# Editing an antibody Fv against UPF0235 protein GOHSU_12_00540

Target, UPF0235 protein GOHSU_12_00540 from Actinomycetes: MAAAPQQIAVTVKPNSKKGPLVQTGPDGALTVYVREPATEGKANKAVGVLLAEHFGVPKSAVVLVGGATSRLKRFRIR

Starting Fv, numbered sequentially along each chain: VH: QVQLQQPGAELVKPGASVKLSCKASGYTSTSYFMHWVKQRPGHGLEWIGEIYLAPGLANYNEKIQKKATLTADKSSSTAFMQLSSLTSEDSAVYYCARWRNGSGLNVWGAGTTVTVSS VL: DILLTQSPAILSVSPGERVSFSCRASQSIESYLHWYQQRTNGSPRLLIKYASTLESGIPSRFSGSGSGTDFTLSINSVESEDIANYYCQQDFSLPFTFGSGTKLEIK

The predicted pose of the binder on its target:
């Protein structure tokens, strides 16, 4: 279980056959692949769930704090 | 150690556009975020937006009129901010600053002074 | 947007004295508060991150405290090189916002 950072920014790939997947890149950068579309907040919810699983925290501990309509999303993790 | 290089000054006419650069030097990777901050005399510091250099993805301050377009050229480790439809209110010092997960804005460029005058 | 209110606008102290800078947030930002120094004609320099963590290379005379809405930056023995403006900044949520700053003067 990776230690959760206080705040993280991730690249999101919606509508992806690779999903559900959290890919760790250089310097711990994360790319999150989800099958859900970018519409109606579906991708955002799916990304939050995957990040909660990745960090071993409750879903409620992962809060979107920026980039709701962007592929670059910022989350706070408690 | 990382340093950020910005040109010192740009003089532009109202209504024009300018493209500001911020080149990272030293030991660099593209797994960081370049932030842009505006400082007008008497108006403090205003966050403009961020760009993640590797994918070239950006977020902007949605509470102000969008003046900026952020881009990056990761082969040269350079971030760019284009400011459009310039007015006198855009005359300011524009800083770039580096952010990585958990770092705060811990590396700053020296700033580019943009002067908009006819 | 999260408003950060810094007071006072100017602090004037003698060399060697302790000084404290105040920053208040319009809502709880937990510990997502950072402090910067900006000398005349200089760029901002990170001093304290996450309310109380001293940035590498910053003199130990600087310290930070607080959480929630009330935050304090302290210099325990002011030196002449500390003449500058001091800003707080939050990254609790986008957009990032800065306080209006406090100018430190040395008598």
């Amino acid at each position: 279980m990776a230690a959760a950072p206080q705040q993280i920014a991730v690249t999101v790939k919606p509508n992806s056959k690779k999903g559900p997947l959290v890919q760790t890149g250089p310097d711990g950068a994360l790319t999150v692949y989800v099958r859900e579309p970018a519409t109606e907040g579906k991708a955002n919810k799916a990304v939050g769930v995957l990040l909660a699983e990745h960090f071993g925290v409750p879903k409620s501990a992962v809060v979107l704090v920026g980039g709701a309509t962007s592929r670059l999303k910022r989350f706070r993790i408690r | 150690q990382v340093q950020l290089q910005q040109p010192g000054a740009e003089l532009v006419k109202p209504g024009a556009s300018v493209k500001l650069s911020c080149k990272a030097s030293g030991y660099t990777s593209t797994s960081y975020f370049m932030h842009w901050v505006k400082q007008r005399p008497g108006h403090g510091l205003e966050w403009i937006g961020e760009i993640y250099l590797a994918p070239g993805l950006a977020n902007y301050n949605e509470k102000i009129q969008k003046k900026a377009t952020l881009t990056a050229d990761k082969s040269s480790s350079t971030a760019f901010m284009q400011l459009s439809s310039l007015t006198s209110e855009d005359s300011a010092v524009y800083y770039c600053a580096r952010w990585r997960n958990g770092s705060g804005l811990n590396v700053w460029g020296a700033g580019t002074t943009v002067t908009v005058s006819s | 947007d999260i408003l950060l209110t810094q007071s006072p606008a100017i602090l004037s102290v003698s060399p060697g004295e302790r000084v404290s800078f105040s920053c208040r947030a319009s809502q709880s930002i937990e510990s997502y508060l950072h402090w910067y120094q900006q000398r005349t004609n200089g760029s901002p320099r990170l001093l304290i991150k996450y309310a109380s963590t001293l940035e590498s290379g910053i003199p130990s005379r600087f310290s930070g405290s607080g959480s929630g809405t009330d935050f304090t930056l302290s210099i325990n023995s002011v030196e002449s090189e500390d003449i500058a403006n001091y800003y707080c900044q939050q990254d609790f949520s986008l957009p990032f916002t800065f306080g209006s700053g406090t100018k430190l003067e040395i008598k």

All structures and binding effects here are model predictions, and experiments might show something different.

## The surface around target L72 and R74

The first step changed heavy-chain L to S at position 57 and light-chain L to F at position 94. It scored below the starting design, which remained the template, the best design so far. The small serine still touched target L72 but no longer reached T11 or R71. The phenylalanine lacked leucine's backbone hydrogen bond to target V65, so either edit could have been costly.

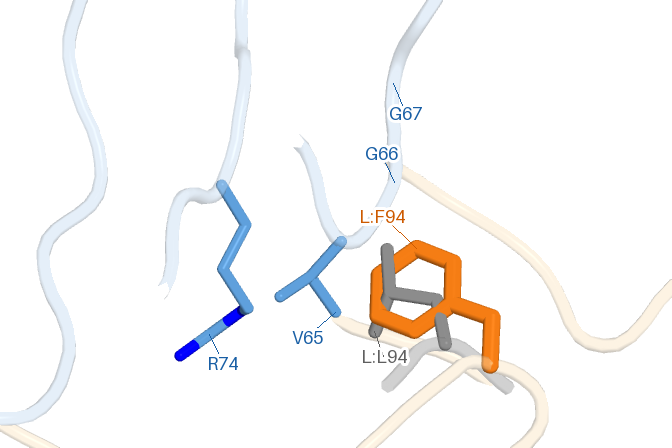
Light-chain L to F at position 94 by target V65, G66 and R74, with the old side chain gray, the new orange and target residues blue. Throughout, dashed lines are the polar contacts of just the one model drawn; the text goes by what most predictions agree on, which may be fewer bonds.

Next came heavy-chain E to T at position 50 and light-chain F to K at position 96. Predicted binding was far weaker. E50 had formed a salt bridge with target R74, and F96 had rested against the same arginine. The variant could not be placed reliably, but removing a negative charge and adding a positive one probably made R74 harder to accommodate.

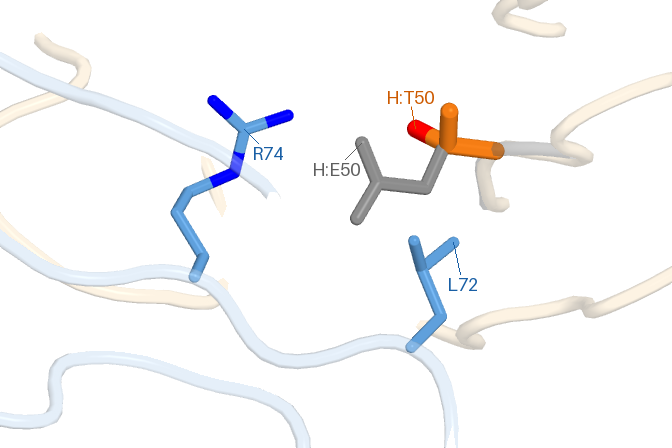
Heavy-chain E to T at position 50, overlaid on the template's pose by target L72 and R74.

A lone light-chain edit, D to K at position 91, was strongly disfavored by the calculation. D91 had hydrogen-bonded to target Q7 through its backbone, which lysine also has, so that contact did not explain the result. The new binding arrangement was uncertain; charge reversal may have suited this arginine-rich surface poorly.

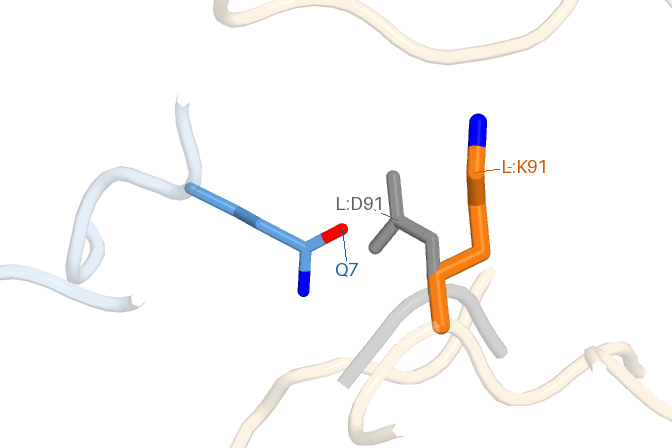
Light-chain D to K at position 91 beside target Q7.

Step four combined heavy-chain F to R at position 33 and Y to M at position 52 with light-chain F to I at position 92. It scored far below the template. F33 and Y52 had both touched target L72, while F92 had met target R76. No dependable complex emerged, leaving the lost rings and the added positive charge as possible causes.

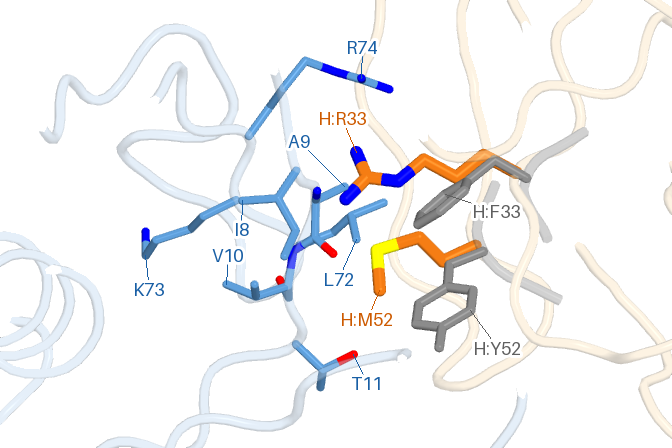
Heavy-chain F to R at position 33 and Y to M at position 52, overlaid on the template's pose near target A9, L72 and R74.

## The heavy-chain loops, from target D27 to A9

Changing heavy-chain R to S at position 100 left predicted binding about the same, and the template was kept. Arginine's salt bridge to target D27 disappeared, and serine made no lasting contact. That bridge apparently contributed little, as can happen when water competes for both charges.

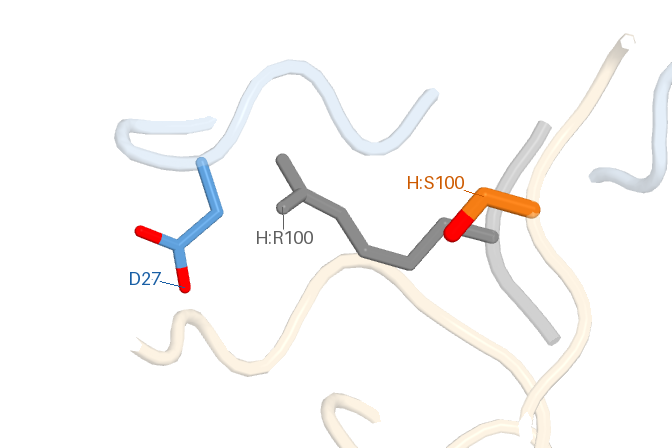
Heavy-chain R to S at position 100 near target D27.

Step six repeated that edit alongside heavy-chain L to I at position 53 and N to D at position 106. It scored about level with the template and was not kept. Positions 53 and 106 had no stable target contact before or after. Target D27 lost both the salt bridge and a hydrogen bond from heavy-chain S29, while light-chain S93 gained contact with target V65.

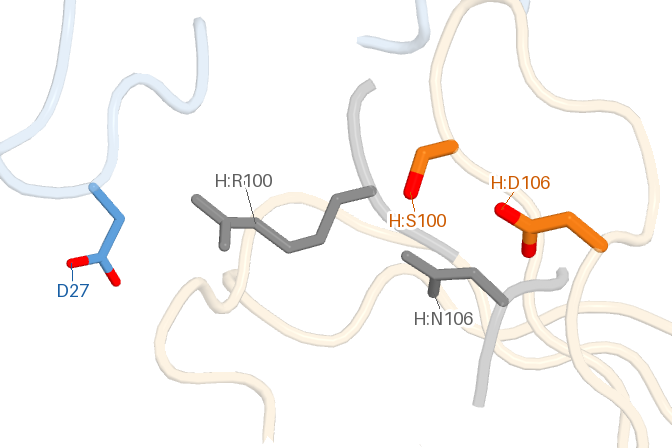
Heavy-chain R to S at position 100 and N to D at position 106, with target D27.

Heavy-chain L to V at position 57, with W to D at position 99, was predicted to weaken binding. The shorter valine lost target T11. Aspartate replaced tryptophan's packing against target R74 with a salt bridge, and light-chain L94 lost touch with R74. The extra charge pair seemingly could not repay the lost packing.

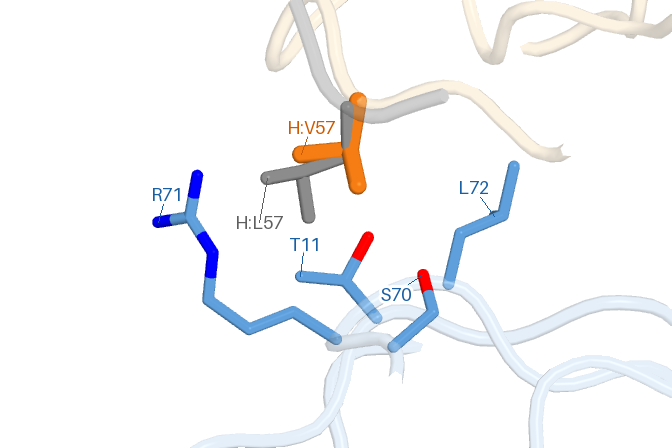
Heavy-chain L to V at position 57 among target T11, R71 and L72.

Heavy-chain F to I at position 33, with N to D at position 106, was predicted to strengthen binding, and both edits entered the template. Isoleucine kept target A9 but released L72, while D106 made no stable contact. Elsewhere, heavy-chain N101 gained a hydrogen bond to the target Q7 backbone, and light-chain S93 met target V65. A smaller hydrophobic residue may have let the loops settle differently, though neither edit was tested alone.

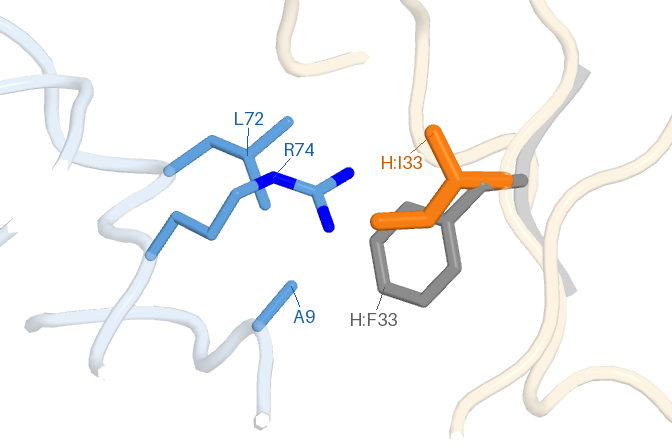
Heavy-chain F to I at position 33 near target A9, L72 and R74.

## The light-chain loops at target Q6 and R76

With light-chain Y to E at position 32, predicted binding was weaker. Tyrosine had spanned target Q6, Q7 and R76 and hydrogen-bonded to the Q6 backbone, whereas glutamate touched only R76. Light-chain F92 and heavy-chain N101 also lost hydrogen bonds, although other heavy-chain contacts appeared. The broad ring seemed more useful here than a complementary charge.

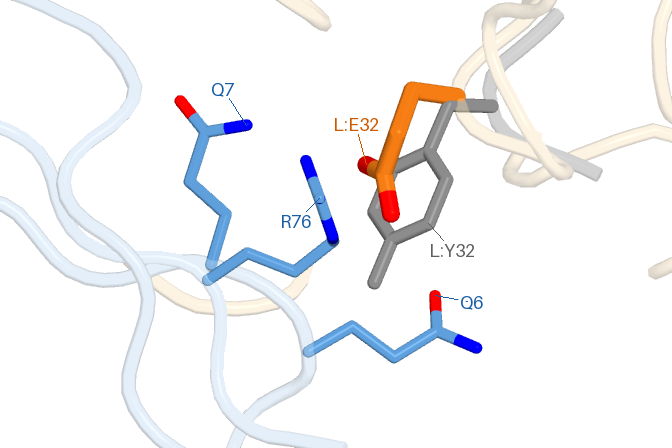
Light-chain Y to E at position 32 beside target Q6, Q7 and R76.

Step ten changed light-chain F to V at position 92 and S to L at position 93, a pair disfavored by the calculation. The positions still touched target R76 and V65, respectively, but the backbone hydrogen bond from position 92 to R76 was gone. A new salt bridge from light-chain E30 to that arginine apparently did not compensate.

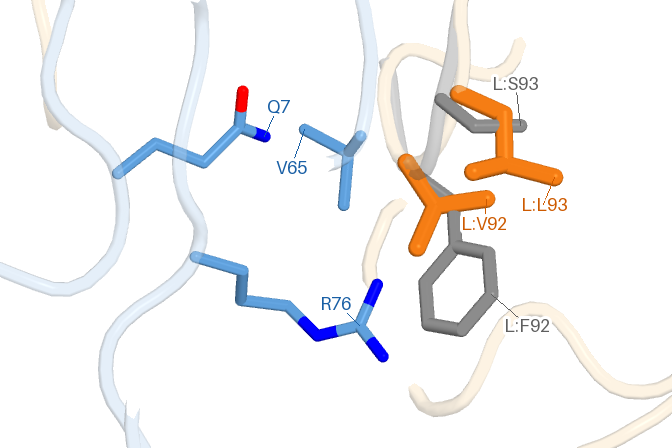
Light-chain F to V at position 92 and S to L at position 93, near target Q7, V65 and R76.

## Contacts with target D27 and Q6

Three heavy-chain edits followed: S to R at position 31, Y to F at position 32 and L to P at position 53. The variant scored above the template and replaced it. R31 touched target D27 as serine had, and the other two made no lasting contact. However, heavy-chain T30 now met target D27, and heavy-chain Y52 reached target A9 and A29. Together, the edits may have helped by repositioning their neighbors.

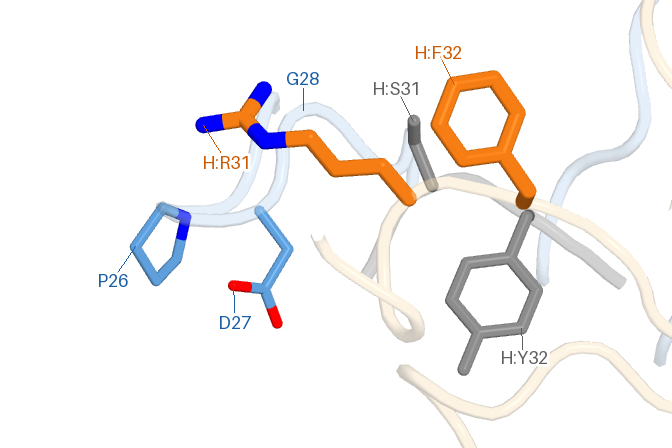
Heavy-chain S to R at position 31 and Y to F at position 32, by target P26, D27 and G28.

Light-chain Y to Q at position 50 was favored by the calculation and carried forward. Glutamine kept a hydrogen bond to target Q6 without the ring's packing. A flexible amide may have been a better partner for another glutamine, though the contacts alone did not explain the gain.

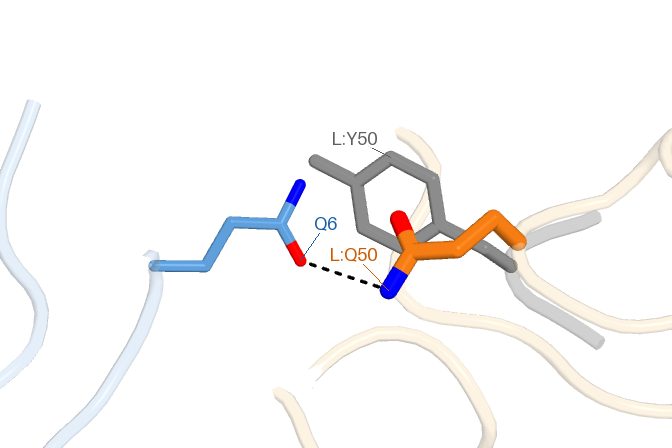
Light-chain Y to Q at position 50 beside target Q6.

## Across the target strands

Step thirteen changed light-chain Q back to Y at position 50, S to A at position 93 and F to W at position 96. Predicted binding was much weaker. Y50 only grazed target Q6, and A93 hardly reached target V65. W96 still lay against target R74, but contacts shifted in both chains. The larger ring may have disturbed the fit, compounding the reversal of a favored edit.

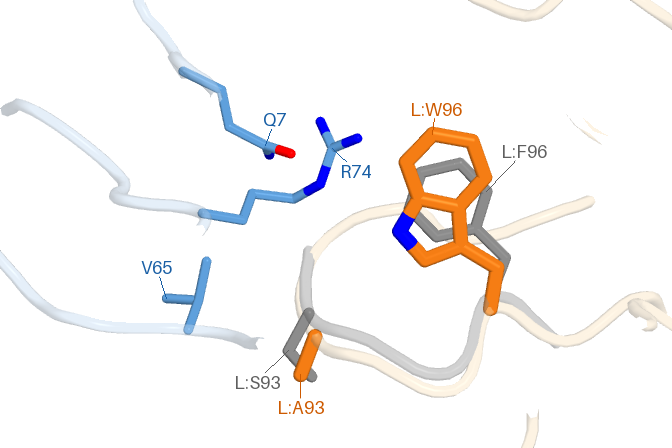
Light-chain F to W at position 96 and S to A at position 93, near target Q7, V65 and R74.

Heavy-chain E to T at position 50, now paired with light-chain L to I at position 94, scored far below the template. Both original residues had contacted target R74, and the variant had no trustworthy placement. The resemblance to step two suggested that E50's salt bridge mattered, although isoleucine's branching might also have disturbed the backbone hydrogen bond to target V65.

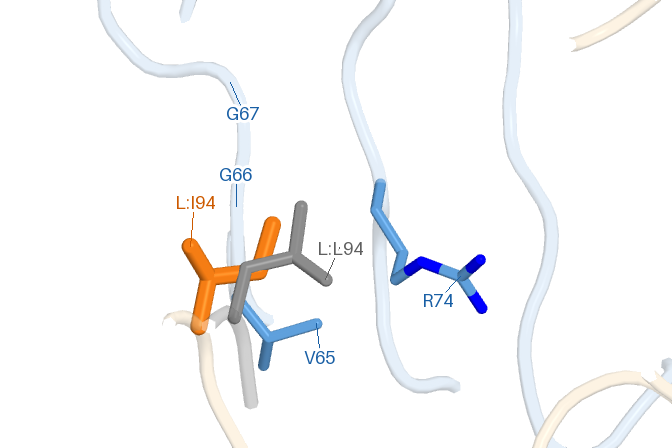
Light-chain L to I at position 94, overlaid on the template's pose by target V65, G66 and R74.

The next step joined heavy-chain L to F at position 57 and A to S at position 58 with light-chain Y to F at position 32. The calculation strongly disfavored it. L57 had fitted against target T11, R71 and L72, A58 had only brushed the target, and Y32 had covered target Q6, Q7 and R76. Without a reliable structure, the added bulk could not be weighed against the gained and lost hydroxyls.

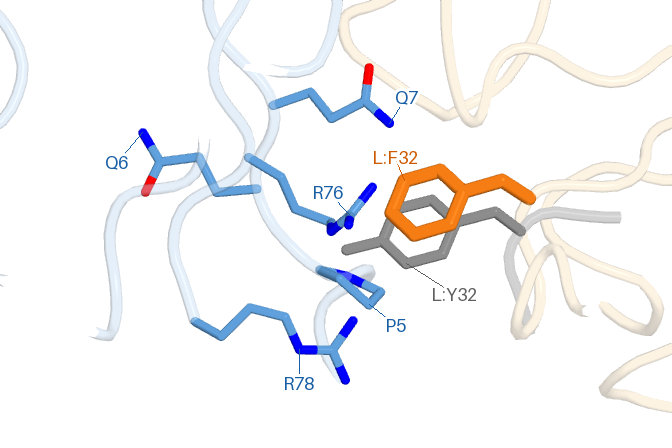
Light-chain Y to F at position 32 near target Q6, Q7 and R76.

Heavy-chain T to I at position 30, with light-chain S to V at position 93 and L to K at position 94, was predicted to weaken binding greatly. T30 had hydrogen-bonded to target D27, S93 had touched target V65, and L94 had lain against target G66 and R74. The new contacts were uncertain, but losing threonine's hydroxyl or putting lysine near R74 could have contributed.

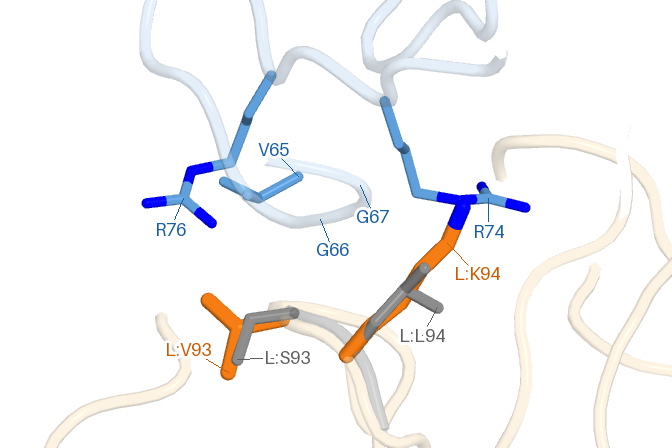
Light-chain L to K at position 94 and S to V at position 93, overlaid on the template's pose near target V65, R74 and R76.

## The whole interface

The best design came from step twelve and scored far above the start. It carried heavy-chain R31, F32, I33, P53 and D106, plus light-chain Q50, and its interface was predicted with confidence.

Final sequence: VH: QVQLQQPGAELVKPGASVKLSCKASGYTSTRFIMHWVKQRPGHGLEWIGEIYPAPGLANYNEKIQKKATLTADKSSSTAFMQLSSLTSEDSAVYYCARWRNGSGLDVWGAGTTVTVSS VL: DILLTQSPAILSVSPGERVSFSCRASQSIESYLHWYQQRTNGSPRLLIKQASTLESGIPSRFSGSGSGTDFTLSINSVESEDIANYYCQQDFSLPFTFGSGTKLEIK

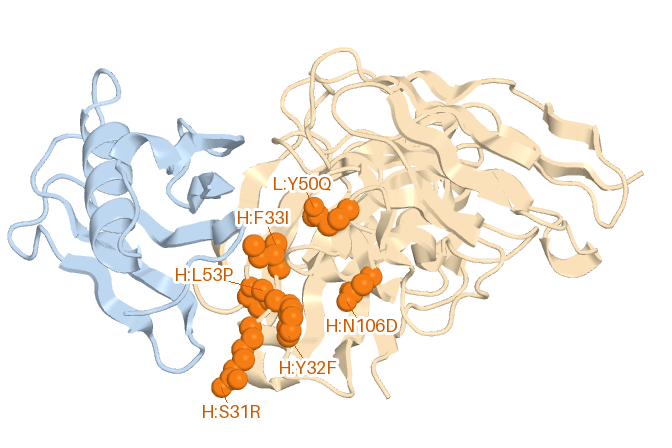
The final complex, with the target pale blue, the binder pale orange and side chains differing from the start as orange spheres.

The predictions favored surrounding target R74 with an acid, heavy-chain E50, and hydrophobic side chains: heavy-chain W99 and light-chain L94 and F96. Around target A9 and L72, they favored a compact hydrophobic residue at heavy-chain position 33, with aromatic Y52, aliphatic L57 and hydrogen-bonding N59. The preferred light chain offered tyrosine at position 32, an amide at position 50, and backbone hydrogen bonds from positions 91, 92 and 94. Target D27 was met by polar heavy-chain T30, while its salt bridge to heavy-chain R100 appeared dispensable.

The calculation disfavored designs that added positive charge at heavy-chain position 33 or light-chain positions 91, 94 and 96, resized heavy-chain L57, or traded interface rings for acids. Most of these edits came in combinations, so the overall pattern was firmer than the case for any single position.